# Designing a nanobody against the flagellar protein FliT

The site on FliT, a flagellar protein from Gammaproteobacteria, poses a problem of mixed chemistry. Its helices present leucine, alanine and methionine side chains among arginines, glutamates and neutral polar groups. A binder has to cover the hydrophobic surface while leaving its charged neighbours access to water or a suitable partner. All structures and binding outcomes described here come from computation rather than measurement.

Target sequence: MLQLVSTGSLDNQDCEQMQVSRKRFRLAKLLRSTEEILNRAQQGDWETVEKLEHLRQMELAICFAETDHDDSPEIIEALAALVHMNKEITRLVEEARNRLVDQQQAKEVRQQAARSYEWED

Starting nanobody (VHH): QVQLQESGGGLVQPGGSLRLSCAASGFLSSFSYARWYRQAPGEEREFVAFILIRSGLTNYADSVKGRFTISRDNGKNTLYLQMNSLKPEDTAVYFCVAVDRSLRSSWGQGTQVTVSS

A model of the two together, with the target as the first chain:
């Protein structure tokens, strides 16, 4: 009995069970990594955000490509949670980018005004 | 498994307020996120509010935005739904749901909210 399970030979029900478990495991792992990205974005650690975003890109695409009308309610709800987190991460990144653009424009205006009174080297 | 128990439902006048509580029998921090759902008689269960337990990120159904606020108190292991400006269409049984890091859901039994017109 127990040796048959440990040998890796599987029937159709066991194969389907393993595929569902793999999907759930992959999604749980993706949610955890996405929450870490969100935490780093809230802290303004944009270098880490960029690195972690690149690391999860393939897994994110696989996860949404695996979406199925027959997915359990728990999987559907977890995908919704992932979407909500992604939207907030995007908002935080865009907000930070807009602040940097505004700061650069203000700096350029100040530098242009200063050059009006000085000789350039 | 951690169990959830809702309380704070009742009868309220239109325009009134209620605060629902959802007490966890263990650590709330063992969950990844939580939601409130509601279900009126003969209708499908409707999403109301969402919160990430760690970060506090929230999201709401359009029908309740600006009127309802989901929150949590990790020290008391309790989720809350503050409901303001209540309308007759808010009448339903309200359920809290929490999802752990393995994507297992825990459901409360529900608490009745009735907004008399």
């Amino acid at each position: 009995m127990l040796q048959l399970v440990s040998t890796g030979s599987l029937d159709n029900q066991d194969c389907e069970q393993m595929q569902v478990s793999r999907k759930r495991f992959r999604l749980a792992k993706l949610l955890r990594s996405t929450e870490e990205i969100l935490n780093r974005a809230q802290q303004g650690d944009w270098e880490t955000v960029e690195k972690l975003e690149h690391l999860r890109q393939m897994e994110l695409a696989i996860c949404f490509a695996e979406t199925d009308h027959d997915d359990s309610p728990e999987i559907i709800e977890a995908l919704a949670a992932l979407v909500h987190m992604n939207k907030e991460i995007t908002r935080l990144v865009e907000e930070a980018r807009n602040r940097l653009v505004d700061q650069q424009q203000a700096k350029e205006v100040r530098q242009q005004a200063a050059r009006s009174y000085e000789w350039e080297d | 498994q951690v169990q959830l128990q809702e309380s704070g439902g009742g009868l309220v006048q239109p325009g009134g307020s209620l605060r629902l509580s959802c007490a966890a029998s263990g650590f709330l921090s063992s969950f990844s996120y939580a939601r409130w759902y509601r279900q009126a008689p003969g209708e499908e269960r409707e999403f109301v509010a969402f919160i990430l337990i760690r970060s506090g990120l929230t999201n709401y159904a359009d029908s309740v935005k600006g009127r309802f606020t989901i929150s949590r108190d990790n020290g008391k292991n309790t989720l809350y739904l503050q409901m303001n400006s209540l309308k007759p269409e808010d009448t339903a049984v309200y359920f809290c749901v929490a999802v752990d890091r393995s994507l297992r859901s825990s459901w409360g039994q529900g608490t009745q909210v009735t907004v008399s017109s």

Residues are numbered sequentially along each chain, without an antibody numbering scheme. Every edit is made to the nanobody, and each trial is compared with the best design so far.

## Trial 1: Ser55Asp

Ser55Asp, in CDR2, is predicted to diminish binding. The serine only grazes FliT's Glu35, Leu38, Asn39 and Gln42, whereas aspartate rests against Leu38 and Gln42. Elsewhere, binder Arg101 gains a salt bridge to Glu35, and Tyr33 replaces Leu103 against the target's Leu31. A carboxylate beside a leucine and near a glutamate may cost more than these contacts return.

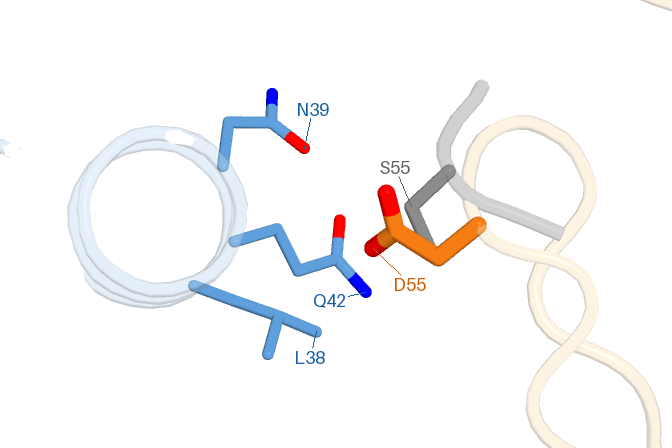
Ser55Asp beside FliT's Leu38, Asn39 and Gln42, with the old side chain gray, the new one orange and target residues blue. Here and below, any dashes link polar atoms that lie close in one sampled model; the discussion ignores those that don't recur across predictions.

## Trial 2: Leu57Tyr

The CDR2 edit Leu57Tyr is inferior by the score. Leucine lies against the target's Leu38, His84, Met85 and Glu88, but tyrosine retains only His84 and Glu88. Binder Arg54 also loses its salt bridge to Glu36. The flat ring probably fits the hydrophobic Leu38 and Met85 less well than a branched aliphatic chain.

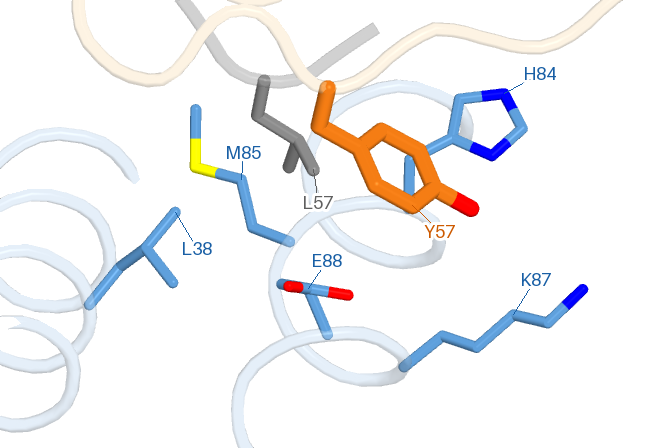
Leu57Tyr with FliT's Leu38, His84, Met85 and Glu88.

## Trial 3: Ser105Asn

Ser105Asn, in CDR3, leaves the score about level. Serine brushes the target's Glu74, and asparagine brushes Glu77 as well, without forming a steady hydrogen bond to either. Serine stays.

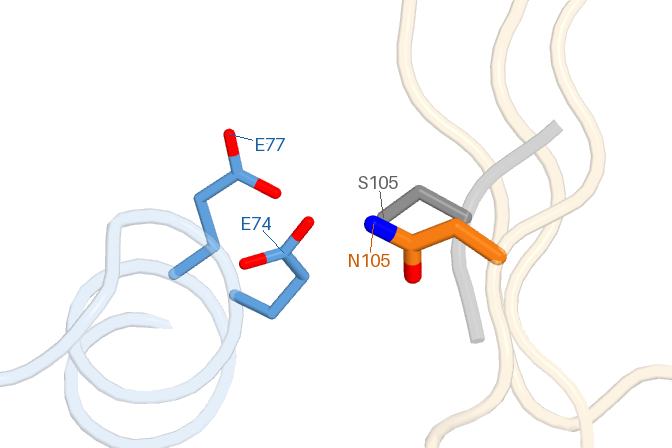
Ser105Asn near FliT's Glu74 and Glu77.

## Trial 4: Arg101Ile

Arg101Ile brings a predicted loss. This CDR3 position keeps its backbone hydrogen bond to FliT's Arg32, but the side-chain packing against that residue disappears, as does the salt bridge from binder Arg54 to Glu36. Isoleucine may be too short to lie alongside the target's arginine.

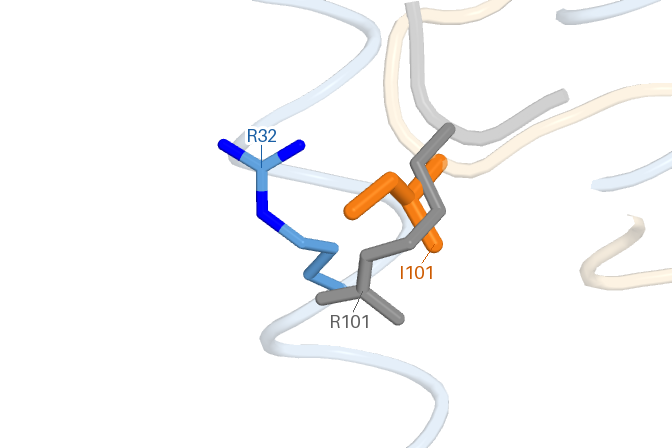
Arg101Ile next to FliT's Arg32.

## Trial 5: Leu103Ile

Leu103Ile, also in CDR3, is superior by the score and is carried forward. Both isomers make a backbone hydrogen bond to the target's Arg24 and nestle against Arg24, Leu27, Ala28, Leu31 and Ala78. The only addition is packing between framework Tyr37 and FliT's Glu77, so the contacts say little about the cause. Branching nearer the backbone may suit the shape of this largely hydrophobic patch.

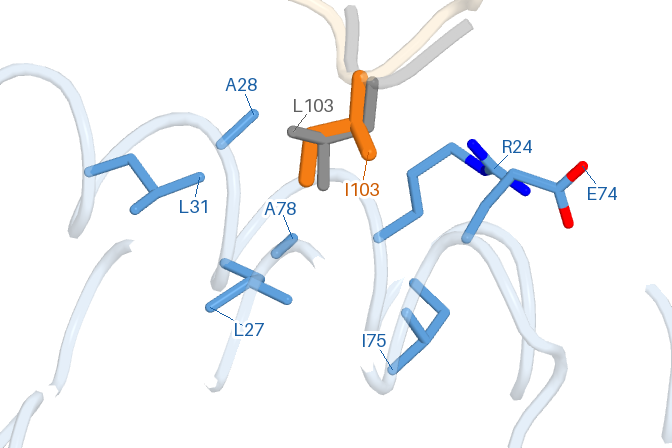
Leu103Ile among FliT's Arg24, Leu27, Ala28, Leu31 and Ala78.

## Trial 6: Arg54Ile

A predicted loss follows Arg54Ile in CDR2. In the best design so far, the arginine only skims the target's Glu35 and Asn39, and isoleucine skims Glu35 alone. Such faint contacts hardly explain the result, though a positive, polar side chain plausibly suits this acidic stretch of helix.

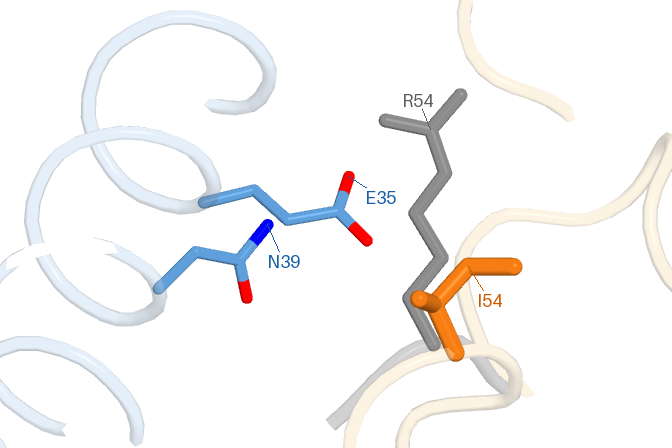
Arg54Ile near FliT's Glu35 and Asn39.

## Trial 7: Ser55Trp

Ser55Trp is predicted to boost binding, and the variant becomes the best design so far. Where serine hardly reaches FliT, the indole lies across Glu35, Leu38, Asn39 and Gln42. Binder Ser32 and Arg54 gain hydrogen bonds to Glu35 and Asn39 respectively, while Leu57 and Asn59 lose their packing on His84. Given the aspartate result, the benefit probably comes from covering this surface with a broad, uncharged side chain.

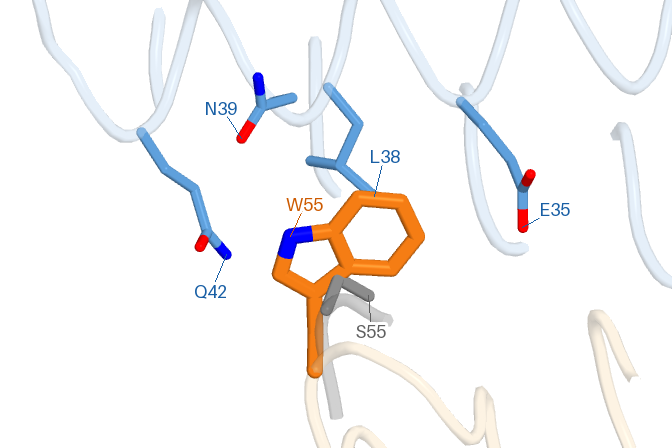
Ser55Trp with FliT's Glu35, Leu38, Asn39 and Gln42.

## Trial 8: Leu52Phe

With Leu52Phe in CDR2, the design is inferior by the score. Phenylalanine meets the target's His84 and Met85 just as leucine does, while binder Ile103 loses contact with Leu31. The rigid ring adds no partners and may shift how the nanobody sits.

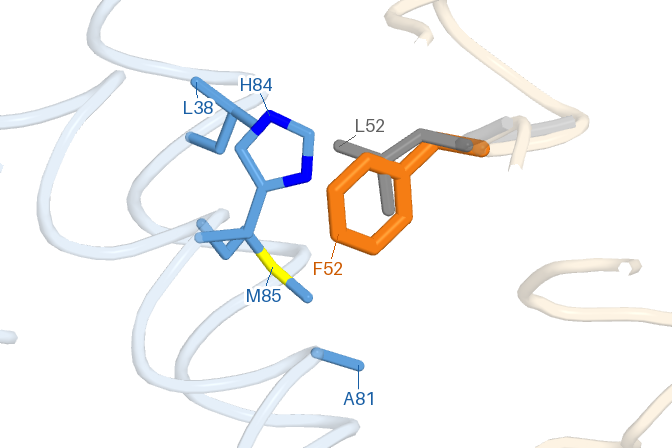
Leu52Phe with FliT's Leu38, Ala81, His84 and Met85.

## Trial 9: Ser105His

Ser105His produces a large predicted loss. In the best design so far, the serine donates a hydrogen bond to FliT's Glu74. With histidine, no reliable binding arrangement emerges, so there are no new contacts to explain the drop.

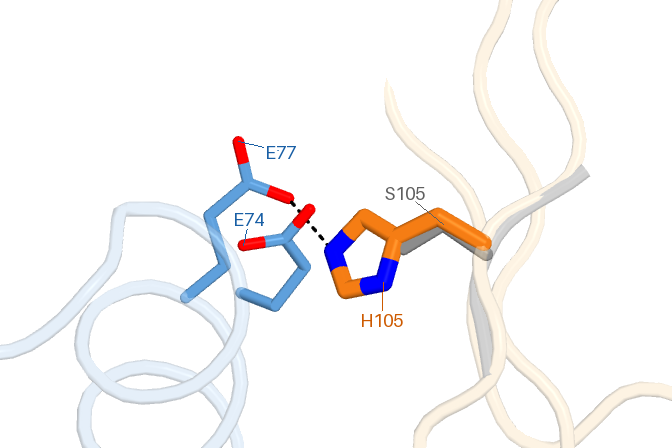
Ser105His near FliT's Glu74 and Glu77.

## Trial 10: Leu52Gln

Leu52Gln gives a predicted gain and is kept. Glutamine retains leucine's contact with the target's Met85 and exchanges His84 for Leu38. Nearby, binder Leu57 gains packing on His84 and Met85, and Trp55 takes over from Arg54 in hydrogen bonding to Asn39, while easing off Glu35. Set beside the phenylalanine result, this suggests that a slender, flexible side chain lets CDR2 settle more closely.

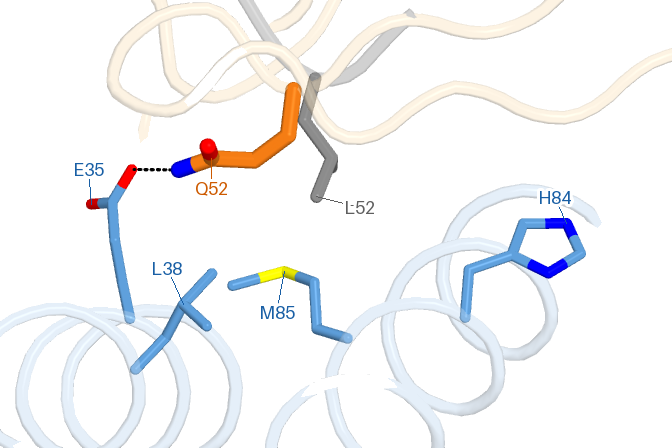
Leu52Gln with FliT's Glu35, Leu38, His84 and Met85.

## Trial 11: Ser102Asp

Predicted binding is essentially unchanged by Ser102Asp in CDR3. Serine lightly touches the target's Arg24, Ala28 and Arg32, and aspartate forms a salt bridge with Arg32. The attraction may only repay the cost of stripping water from the charges. The edit is not retained.

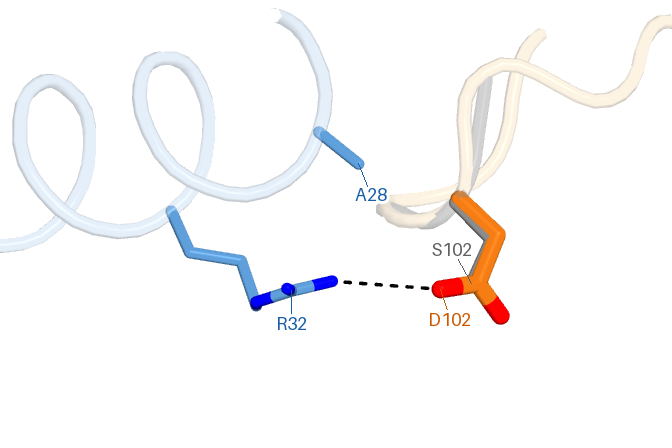
Ser102Asp beside FliT's Ala28 and Arg32.

## Trial 12: Ser105His

Ser105His, now in the design carrying Gln52, is about neutral by the score and is not kept. Here the serine has no lasting target contact, and histidine rests on FliT's Glu74. Having no serine hydrogen bond to lose may explain the contrast with trial 9, which cautions against treating that result as a fixed rule.

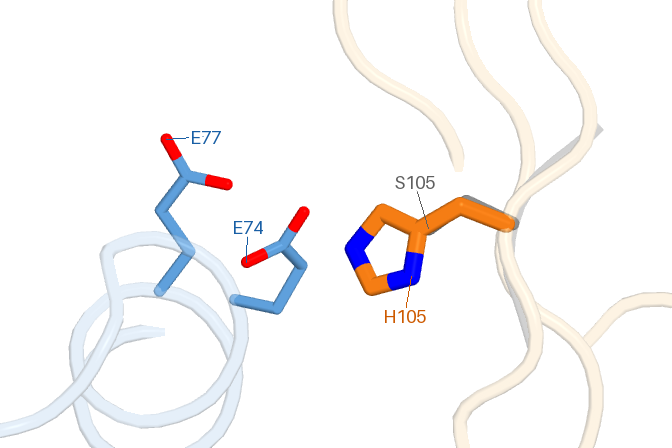
Ser105His in the Gln52 design, with FliT's Glu74 and Glu77.

## Trial 13: Arg35Asn

Arg35Asn, in CDR1, yields neither a predicted gain nor a loss. Arginine lies against the target's Glu77 and hydrogen bonds to its backbone. Asparagine also hydrogen bonds to Glu77, suggesting that a neutral polar partner is enough. Arginine remains in place.

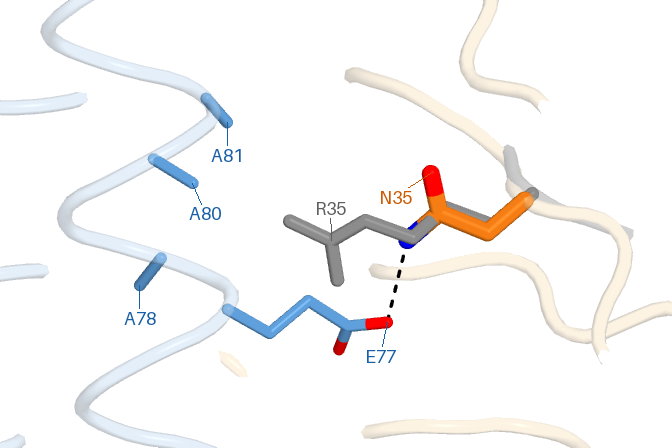
Arg35Asn with FliT's Glu77, Ala78, Ala80 and Ala81.

## Trial 14: Arg54Ser

Arg54Ser is predicted to diminish binding. The arginine now leans on FliT's Asn39, whereas serine makes no persistent contact. Since isoleucine also fares worse here, arginine's reach, its charge or both probably matter.

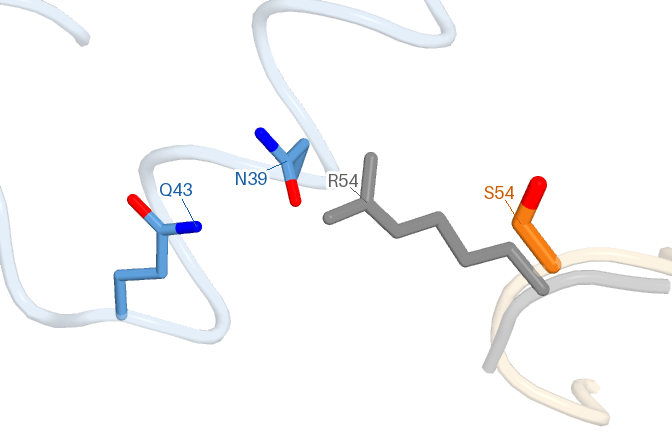
Ser replacing Arg in the edit Arg54Ser, near FliT's Asn39 and Gln43.

## Trial 15: Ser32Leu

Ser32Leu, in CDR1, is far inferior by the score. Serine sits against the target's Leu31 and hydrogen bonds to Glu35, while the leucine variant has no dependable placement on FliT. Losing the hydroxyl and adding bulk in a tight space are both plausible causes.

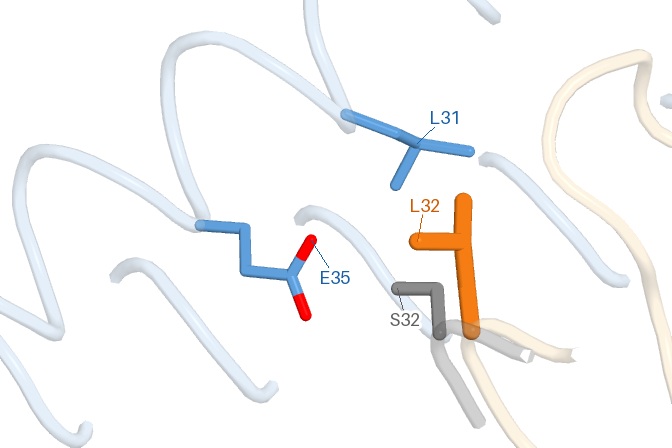
Ser32Leu beside FliT's Leu31 and Glu35.

## Trial 16: Tyr33Ala

Tyr33Ala makes no clear difference to predicted binding and is not adopted. The CDR1 tyrosine covers FliT's Leu31 and Ala81, while alanine just grazes Ala81. Binder Ser32 loses its packing on Leu31 and Arg35 lets go of Glu77, but Trp55 gains contacts with Glu35 and Leu57 with Leu38. Closer CDR2 contact may offset the missing ring.

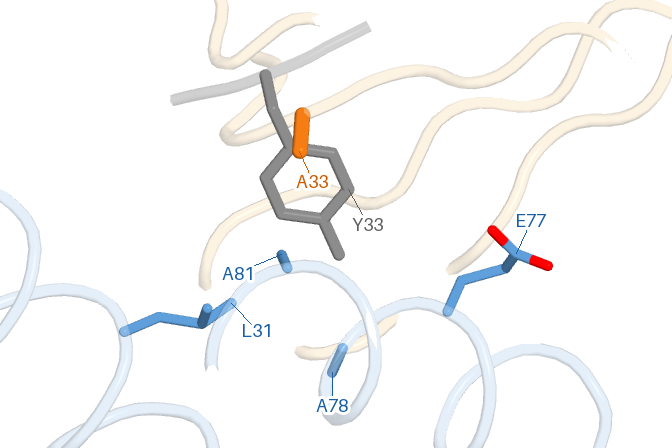
Tyr33Ala with FliT's Leu31, Glu77, Ala78 and Ala81.

## Trial 17: Phe50Tyr

The CDR2 edit Phe50Tyr results in a predicted loss. Either ring lies on the target's Ala81 and His84, but with tyrosine, binder Gln52 leaves Leu38, Leu57 leaves His84, and the hydrogen bond to Asn39 passes from Trp55 back to Arg54. The added hydroxyl appears to disturb the arrangement that accompanies Gln52.

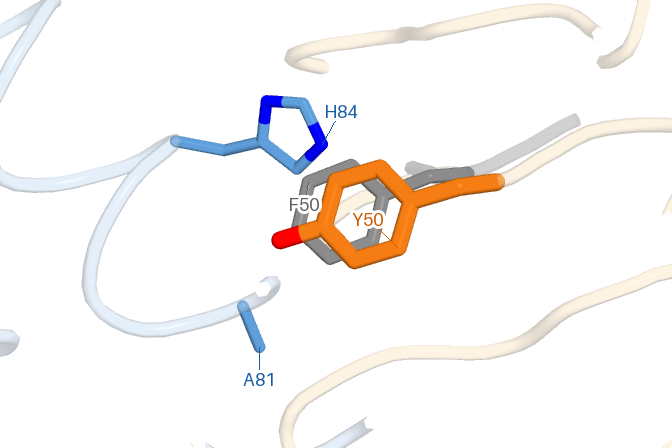
Phe50Tyr against FliT's Ala81 and His84.

## Trial 18: Asp100Glu

Asp100Glu, in CDR3, is predicted to diminish binding sharply. Aspartate makes only glancing contact with FliT's Leu31, and the glutamate variant cannot be placed with confidence. Target contacts do not account for this. The shorter side chain might support the loop's own shape.

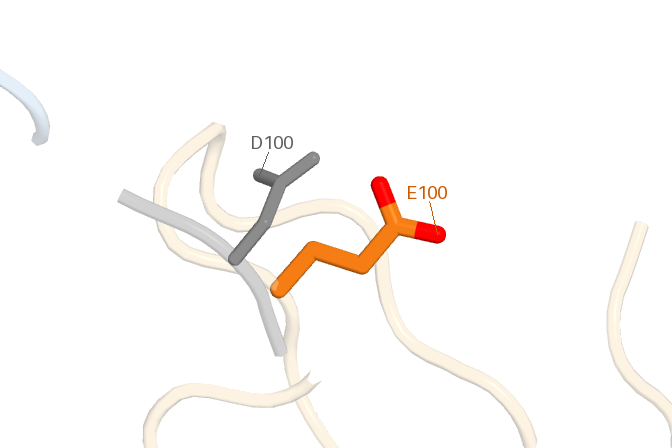
Asp100Glu, with no target residue close enough to be drawn.

## Trial 19: Tyr33Lys

A large predicted loss comes with Tyr33Lys. Tyrosine rests on the target's Leu31 and Ala81, and with lysine no trustworthy complex is obtained. Because alanine is tolerated, the likely problem is a charge pressed against hydrophobic surface, more than the absence of the ring.

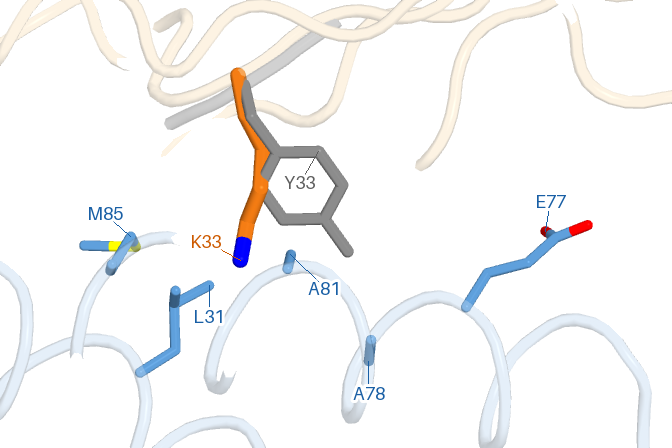
Tyr33Lys laid onto the earlier design's pose, with FliT's Leu31, Glu77, Ala78, Ala81 and Met85.

## The final design

The best design overall carries Leu103Ile, Ser55Trp and Leu52Gln. It is far superior to the starting nanobody by the score, and its interface is predicted with confidence.

Final sequence: QVQLQESGGGLVQPGGSLRLSCAASGFLSSFSYARWYRQAPGEEREFVAFIQIRWGLTNYADSVKGRFTISRDNGKNTLYLQMNSLKPEDTAVYFCVAVDRSIRSSWGQGTQVTVSS

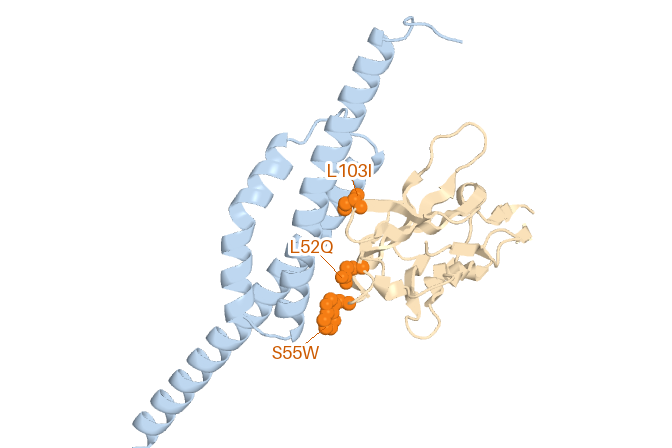
The whole final complex, with FliT pale blue, the nanobody pale orange and the side chains that differ from the start as orange spheres.

## What FliT wants from a binder

The predictions favor well-fitted, uncharged side chains over the target's hydrophobic surface. In CDR3, that means isoleucine at 103 against FliT's Leu27, Ala28, Leu31 and Ala78. In CDR2, it means tryptophan at 55 across Leu38, Asn39 and Gln42, flexible glutamine at 52 against Leu38 and Met85, leucine at 57 on His84 and Met85, and phenylalanine at 50 over Ala81 and His84.

Around these, they favor long arginines at binder positions 54 and 101, the latter lying along FliT's Arg32 and pairing with Glu35. A small serine at 32 also serves Glu35, and aspartate is preferred to glutamate at 100. Binder Tyr37 and Asn59 hydrogen bond to Glu77 and His84 in the model, though neither is tested. Positions 35 and 102 accept the polar alternatives tried, 33 accepts alanine, and tolerance at 105 appears to depend on the rest of the design.

The predictions disfavor aspartate at 55, lysine at 33, aromatic rings at 52 and 57, a hydroxyl on the ring at 50, and leucine at 32. An added salt bridge or a larger side chain does not by itself improve predicted binding, so each edit is best judged together with what happens to its neighbours.